Design review of a nanobody against an HxlR-type helix-turn-helix protein

The target was a bacterial HTH hxlR-type domain-containing protein. Its site spanned helices, strands and connecting loops, mixing acidic side chains with aromatic and aliphatic ones.

Target sequence: MKQYNIPIEATLEIIGGKWKVVILCHLTKGTKRTSELQRLIPEISVRMLTQQLRELEEDGVIIREIYKEIPPRVEYSLTDYGWSLQNVLNQLTAWGERCIDRKNTEVK

Starting nanobody (VHH) sequence: QLQLVESGGGLVQAGGSLRLSCTASGSSVSMGWFRQGPGKEREFVAVILHEDDDTYYVDSVKGRFTISRDNAKNTLYLQMNSLKSEDTAVYYCAAERKLRLYKRYWGKGTRVTVSS

The two are predicted to dock like this:
Amino acid sequence: MKQYNIPIEATLEIIGGKWKVVILCHLTKGTKRTSELQRLIPEISVRMLTQQLRELEEDGVIIREIYKEIPPRVEYSLTDYGWSLQNVLNQLTAWGERCIDRKNTEVK
Amino acid sequence: QLQLVESGGGLVQAGGSLRLSCTASGSSVSMGWFRQGPGKEREFVAVILHEDDDTYYVDSVKGRFTISRDNAKNTLYLQMNSLKSEDTAVYYCAAERKLRLYKRYWGKGTRVTVSS
Repeated sequence: MKQYNIPIEATLEIIGGKWKVVILCHLTKGTKRTSELQRLIPEISVRMLTQQLRELEEDGVIIREIYKEIPPRVEYSLTDYGWSLQNVLNQLTAWGERCIDRKNTEVK
Repeated sequence: QLQLVESGGGLVQAGGSLRLSCTASGSSVSMGWFRQGPGKEREFVAVILHEDDDTYYVDSVKGRFTISRDNAKNTLYLQMNSLKSEDTAVYYCAAERKLRLYKRYWGKGTRVTVSS
């Protein structure tokens, strides 16, 4: 049985770290292939992106669809559970915009 | 193959109500509503999770819209109250099934126009 001191700990187990929230924000814009996600997040390695996507799939937040063509096409989108994060992602983005404004004012 | 058929769209004055329906050709699917306003990208509106019937709404519709379903009829509903002009959009039903892999299906949409 998993125990938490505060509920945000459960949130971080699913979307914590450097990349998962960024990936999810792009997936709210539509279905993406791995190559599209890497282009949108140029700092992430292919190996790291694949690992992040696997973890999000295991946590039930994204859908991995394989289309049987030659070569096979793999696409990612949000599950219904993943869509329940929409407002959280919006608020994180809004807070981030204010952070950028603050940094621009402070940086010399 | 899962087919989704929406109905209930139309023209309504601000402050009014509409009820959208979506009938699925199969059972045991998670379902939700999305919308696309003029010149905007498609956005999430509401979802009802299959396993526990928990519901989630985008903040702009909380308290005004209610998602529900009738599992015996494989029908999803969206009761829209206190409608605003910004609710004008094509509303899409979406469903999720897990066969071997997760798959998402979309309806063709039903238009809702809210006049001031």

Numbering runs sequentially along each chain and follows no antibody scheme. Nothing was measured; all structures and binding effects were computational predictions.

In the starting model, binder residues Ser30, Val47, Leu49, Glu96 and Arg104 gathered around target Asp80. The binder's Phe34 and Phe44 rested on target Trp83, its Tyr56 on target Ser84 and its Tyr102 on target Ile63. This design served as the first lead, and each variant was made from the current lead, the best design up to that point.

Binder Ser30 to Tyr and Leu101 to Asp were assessed together, and the variant was predicted to underperform the current lead. Ser30 had sat against target Asp80, while Leu101 only grazed target Arg64. The variant could not be placed reliably, so its contacts were unknown. Added bulk or added negative charge might have been responsible.

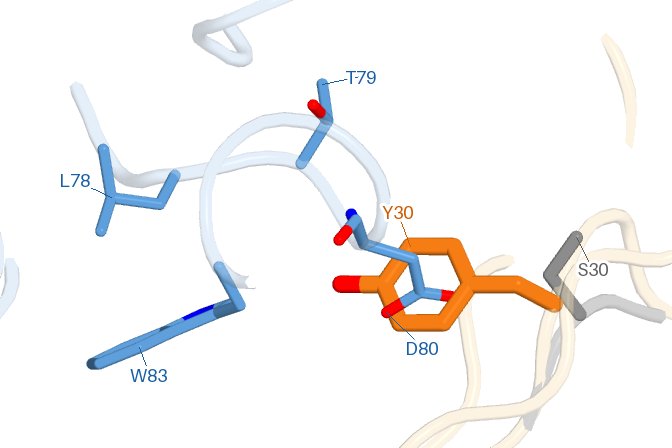
Binder Ser30 to Tyr is laid onto the earlier pose, with the old side chain gray, the new one orange and target Leu78, Thr79, Asp80 and Trp83 blue. Each close-up shows one of several predicted models, with close polar atoms joined by dashes; the text counts only contacts that most of the models share.

With binder Arg104 changed to Ser, binding was expected to decrease relative to the current lead. The arginine had formed a salt bridge with target Asp80 and a hydrogen bond to the backbone of target Leu78. No dependable pose emerged, and serine was probably too short to replace those contacts, besides lacking the charge.

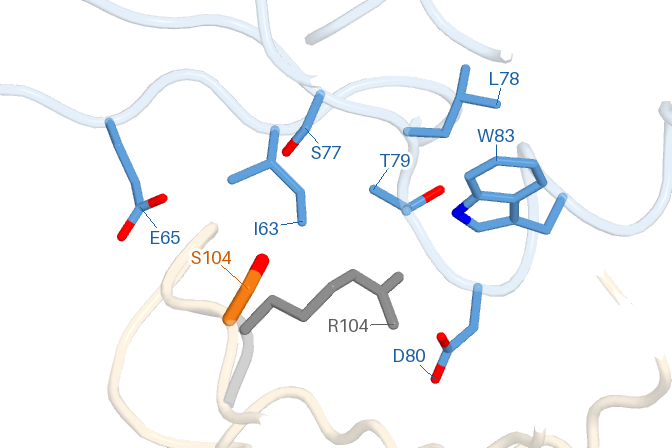
Binder Arg104 to Ser is laid onto the earlier pose near target Glu65, Ser77, Leu78 and Asp80.

In the computational screen, binder Arg104 to Phe was predicted to weaken binding. Phenylalanine retained bulk, but its ring could neither pair with target Asp80 nor donate a hydrogen bond to target Leu78. The binder's placement was uncertain, and the loss suggested that size alone was insufficient here.

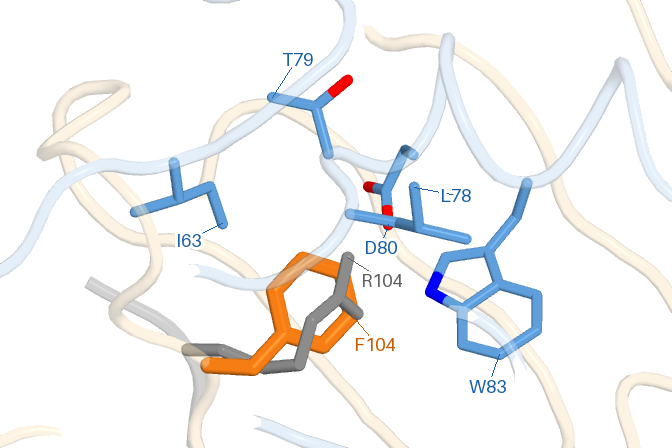
Binder Arg104 to Phe is overlaid on the earlier pose beside target Ile63, Leu78, Asp80 and Trp83.

Against the current lead, binder Leu49 to Glu likely lost on predicted binding. Leucine had rested against target Asp80 and Tyr81. The model gave no trustworthy arrangement for the variant, but repulsion between the new carboxylate and Asp80 was a plausible cause.

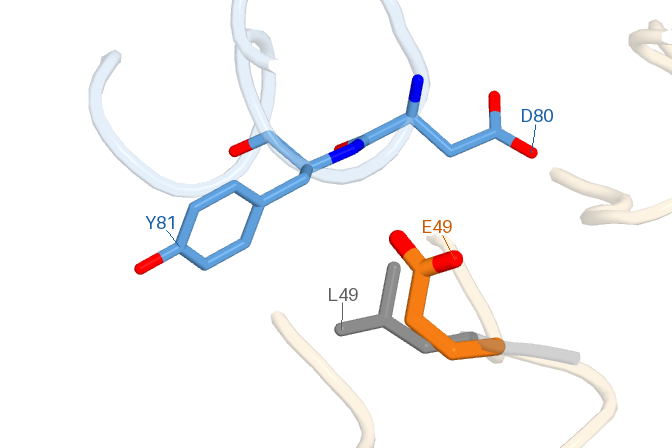
Binder Leu49 to Glu is laid onto the earlier pose beside target Asp80 and Tyr81.

When binder Arg104 to Leu was assessed, it was predicted to underperform the current lead. Its contacts could not be established. Like serine and phenylalanine, leucine lacked the long, charged hydrogen-bond donor that had reached target Leu78 and Asp80, which may explain why all of them fell short. The starting design remained the lead.

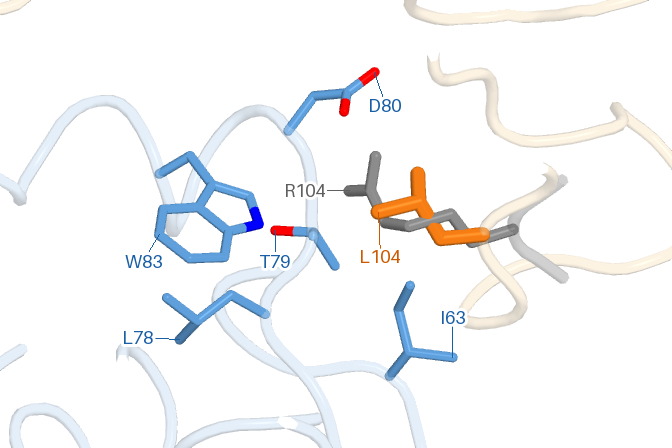
Binder Arg104 to Leu is overlaid on the earlier pose near target Ile63, Leu78 and Asp80.

With binder Arg100 changed to Gly, binding was expected to increase greatly, and the variant became the current lead. Neither residue at this CDR3 position made a lasting target contact, but the pose shifted. Binder Leu101 gained contact with target Glu57 and binder Tyr102 with target Gly60, while binder Glu41 came near the like-charged target Glu36. Binder Phe34 left target Trp83, binder Phe44 left target Gln86, and binder Tyr57 lost its backbone hydrogen bond to target Asn87. The benefit was presumably indirect, perhaps because glycine allowed a loop shape that arginine resisted.

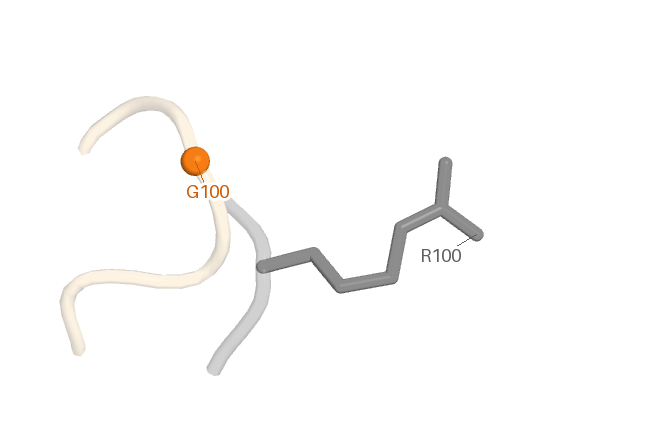
Binder Arg100 to Gly is shown with the old binder laid onto the new pose and no target residue close enough to draw.

Binder Leu49 to Asn with Arg104 to Tyr was predicted to weaken binding sharply. In the shifted pose, Arg104 had lain against target Ile63, formed a salt bridge with target Glu65, and hydrogen-bonded to target Ser77 and the Leu78 backbone. Leu49 had still covered target Asp80 and Tyr81. The variant had no reliable pose, and the effect of losing the charge could not be separated from that of losing the leucine.

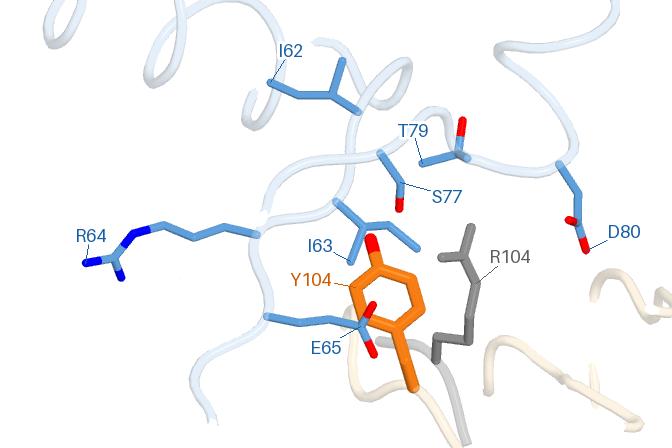
Binder Arg104 to Tyr is laid onto the earlier pose near target Ile63, Glu65, Ser77 and Asp80.

Against the current lead, binder Ser30 to His likely lost heavily on predicted binding. Serine had nestled against target Asp80 and hydrogen-bonded to it. The new complex was poorly defined, possibly because an imidazole ring could not fit where the small hydroxyl had.

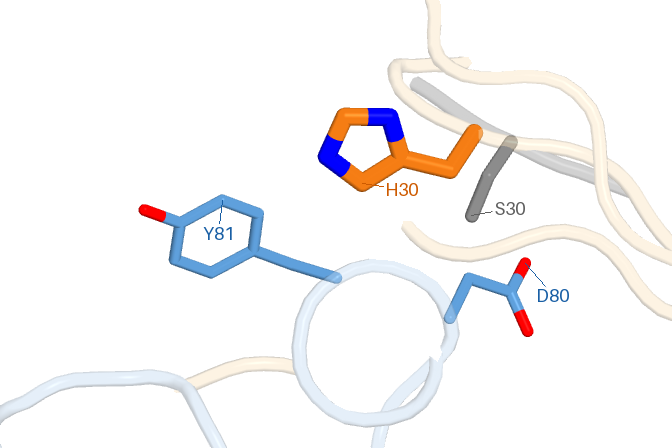
Binder Ser30 to His is shown beside target Asp80 and Tyr81.

Binder Leu49 to Arg and His50 to Phe were assessed together, and the variant was predicted to outperform the current lead. Arg49 kept the packing against target Asp80 and Tyr81 and added a salt bridge to Asp80. Position 50 had no persistent target contact before or after. Binder Val47 gained contact with target Trp83, and binder Tyr102 gained a hydrogen bond to Asp80 while binder Ser30 lost its own. Binder Glu96 stopped packing against target Ile63 and Asp80. The salt bridge was the most evident explanation, although neither mutation was tried alone. Both were carried forward with Gly100.

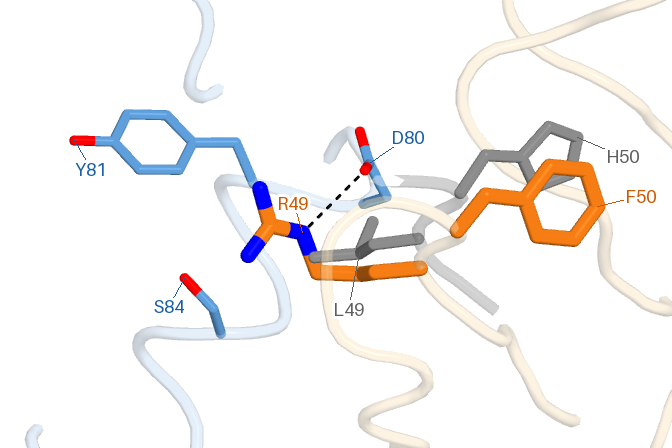
Binder Leu49 to Arg and His50 to Phe are shown with target Asp80, Tyr81 and Ser84.

With binder Arg49 changed to Glu, binding was expected to fall far below that of the current lead. The mutation replaced the salt-bridge partner of target Asp80 with a like charge, and the binder could no longer be positioned with confidence. Glutamate had now fared worse than both leucine and arginine here, consistent with repulsion.

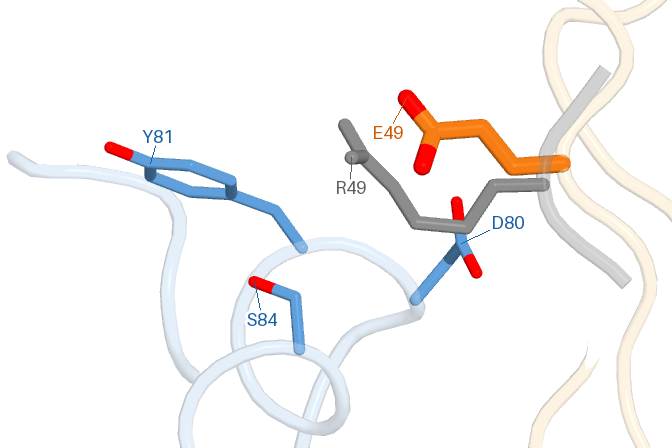
Binder Arg49 to Glu is shown near target Asp80, Tyr81 and Ser84.

In the screen, binder Arg49 to Lys with Arg104 to Glu was predicted to weaken binding greatly. No credible pose was obtained. Lysine preserved the positive charge that had faced target Asp80, whereas glutamate reversed the one paired with target Glu65. The reversal was a natural suspect, but the lysine could also have contributed.

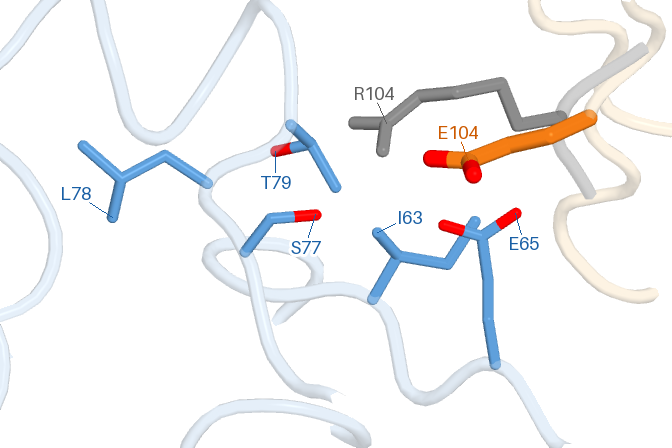
Binder Arg104 to Glu is overlaid on the earlier pose beside target Ile63, Glu65, Ser77 and Leu78.

Against the current lead, binder Arg49 to Asn with Glu96 to Asn likely lost by a wide margin on predicted binding. Asn49 hydrogen-bonded to target Asp80 but gave up the salt bridge and packing. Glu96 had touched target Thr79 and hydrogen-bonded to the Asp80 backbone, whereas Asn96 only brushed Asp80. Binder Ser30 regained its hydrogen bond to Asp80, and binder Tyr102 lost its own. Any relief from removing an acid near Asp80 was apparently outweighed by what the shorter side chains gave up.

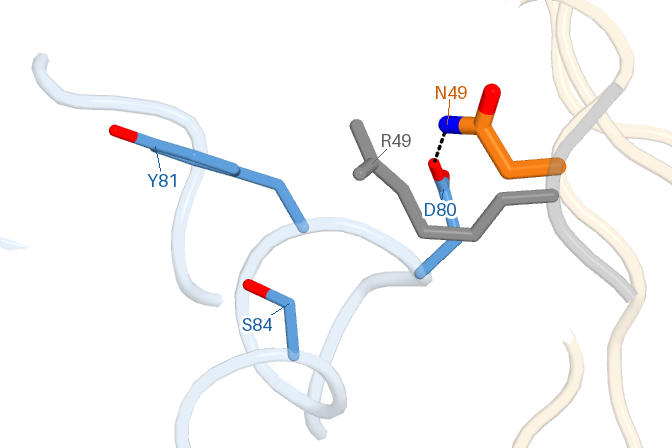
Binder Arg49 to Asn is shown with target Asp80, Tyr81 and Ser84.

Binder Ser30 to Lys was assessed and was predicted to perform far below the current lead. Serine had still touched target Asp80, but the lysine variant's placement was unresolved. A positive charge near that aspartate was evidently not enough, and together with the histidine result this suggested limited room at position 30.

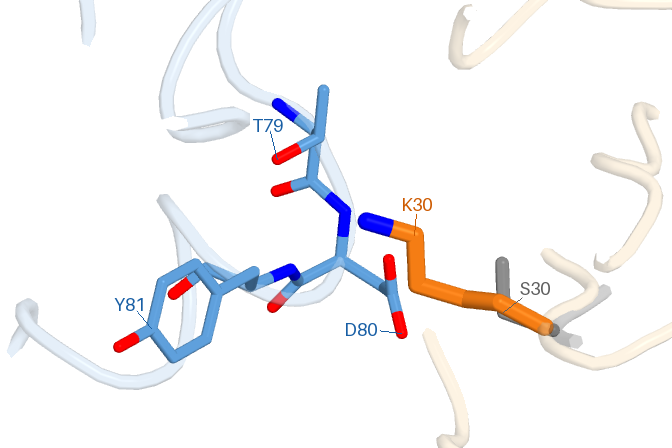
Binder Ser30 to Lys is laid onto the earlier pose near target Thr79, Asp80 and Tyr81.

With binder Ser30 changed to Gly and Tyr102 to Leu, binding was expected to decrease steeply. Tyr102 had lain across target Gly60, Ile63 and Thr79 and hydrogen-bonded to target Asp80. Leucine offered neither ring nor hydroxyl, and glycine removed the small side chain beside Asp80. The resulting pose was uncertain, and either mutation could have mattered.

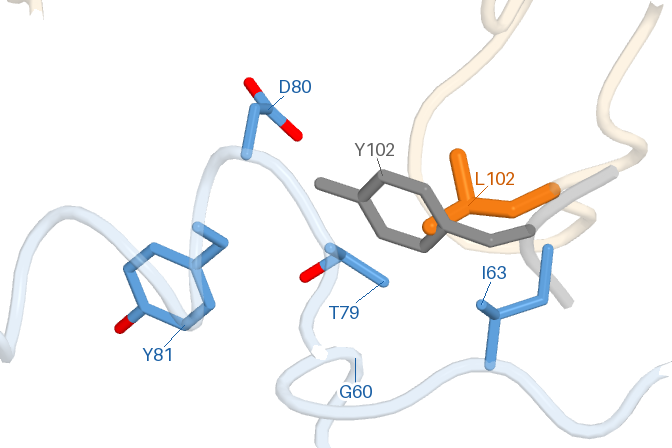
Binder Tyr102 to Leu is overlaid on the earlier pose beside target Gly60, Ile63, Thr79 and Asp80.

Binder Arg49 to Lys with Tyr102 to Asn was predicted to weaken binding severely. Lys49 still touched target Asp80 but had neither the salt bridge nor the contact with target Tyr81. Asn102 stayed against target Ile63 and Thr79 but lost target Gly60 and the hydrogen bond to Asp80. New contacts with Asp80, a hydrogen bond from binder Ser30 and packing from binder Glu96, did not compensate. Lysine's charge alone thus did not reproduce arginine's contacts, though its share of the loss was unknown.

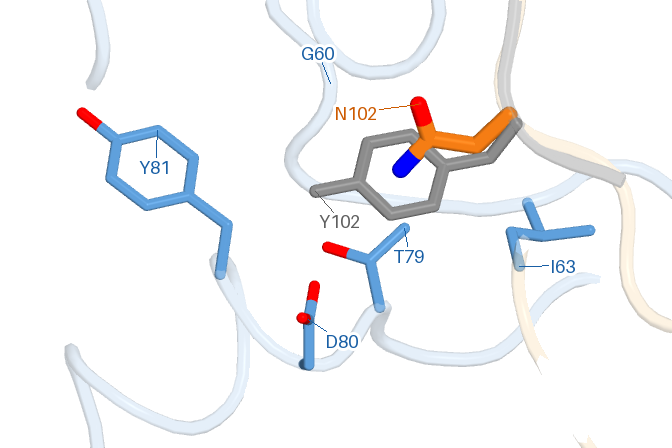
Binder Tyr102 to Asn is shown near target Gly60, Ile63, Thr79 and Asp80.

Against the current lead, binder Tyr56 to Lys likely lost heavily on predicted binding. Tyrosine had packed against target Trp83 and Ser84, which lysine scarcely reached. Binder Val47 also left Trp83, binder Arg49 left target Tyr81, and binder Tyr57 lost a backbone hydrogen bond to target Gln86. The broad, rigid ring may have helped seat this face of the binder on the helix.

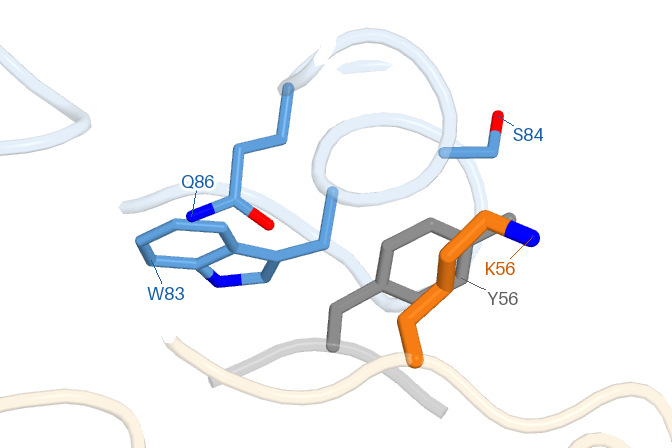
Binder Tyr56 to Lys is shown beside target Trp83, Ser84 and Gln86.

Binder Arg49 to Asn and Leu101 to Asn were assessed together and were predicted to underperform the current lead by a large margin. Asn49 again offered only a hydrogen bond to target Asp80 in place of the salt bridge and packing, and binder Tyr102 again lost its bond to that residue. Asn101 made only glancing contact with target Glu57, where leucine had packed. Either loss could have contributed.

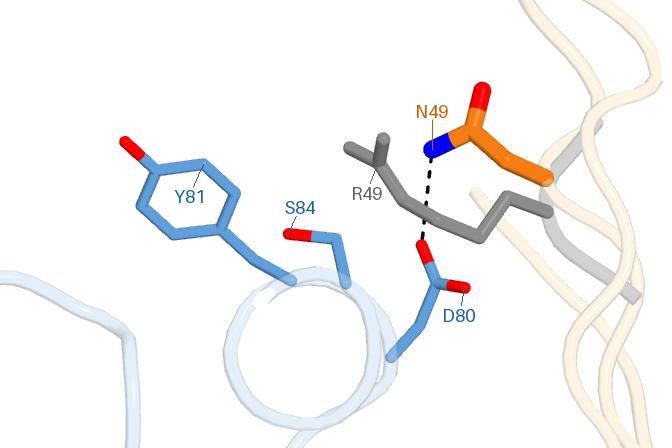
Binder Arg49 to Asn is shown beside target Asp80, Tyr81 and Ser84.

With binder Tyr56 changed to Arg and Leu101 to Ile, binding was expected to decrease greatly. Arg56 kept contact with target Trp83 and Ser84, but Ile101 hardly met target Glu57. Binder Arg49, although unchanged, lost its salt bridge to target Asp80 and its packing against Asp80 and Tyr81. That indirect disruption may have been the main cost, but it could not be assigned to either mutation.

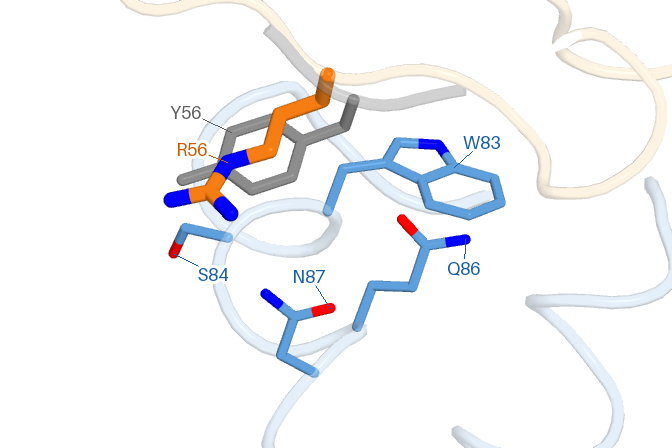
Binder Tyr56 to Arg is shown with target Trp83, Ser84, Gln86 and Asn87.

The best design overall carried Leu49 to Arg, His50 to Phe and Arg100 to Gly. It was predicted to bind far better than the starting design, and its interface was modelled with confidence.

Final sequence: QLQLVESGGGLVQAGGSLRLSCTASGSSVSMGWFRQGPGKEREFVAVIRFEDDDTYYVDSVKGRFTISRDNAKNTLYLQMNSLKSEDTAVYYCAAERKLGLYKRYWGKGTRVTVSS

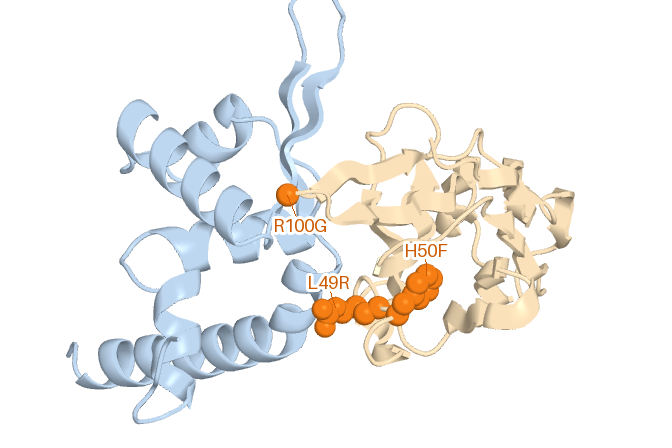
The whole final complex is shown with the target pale blue, the binder pale orange and the side chains that differ from the start as orange spheres.

Taken together, the predictions favored a binder that surrounded target Asp80 and extended onto the neighboring strands and helix. At binder position 49 they favored arginine, which paired with Asp80 while packing against target Tyr81, although it arrived together with Phe50. At position 104 they also favored arginine, which in the final model joined target Ile63, Glu65, Ser77 and the Leu78 backbone. The preferred binder kept a small serine at 30 and a tyrosine at 56 against target Trp83 and Ser84. Glycine at 100 gave the largest predicted gain without a steady contact of its own. Binder Glu96, Leu101 and Tyr102 also carried the interface, through a backbone-directed hydrogen bond, aliphatic packing and a hydroxyl-bearing ring respectively, but the case for keeping them rested on paired mutations.

The predictions disfavored glutamate at binder position 49, larger side chains at 30, uncharged replacements at 104 and lysine at 56. Despite the site's acidity, they favored positive charge only where the side chain also appeared to have the reach and shape to fit.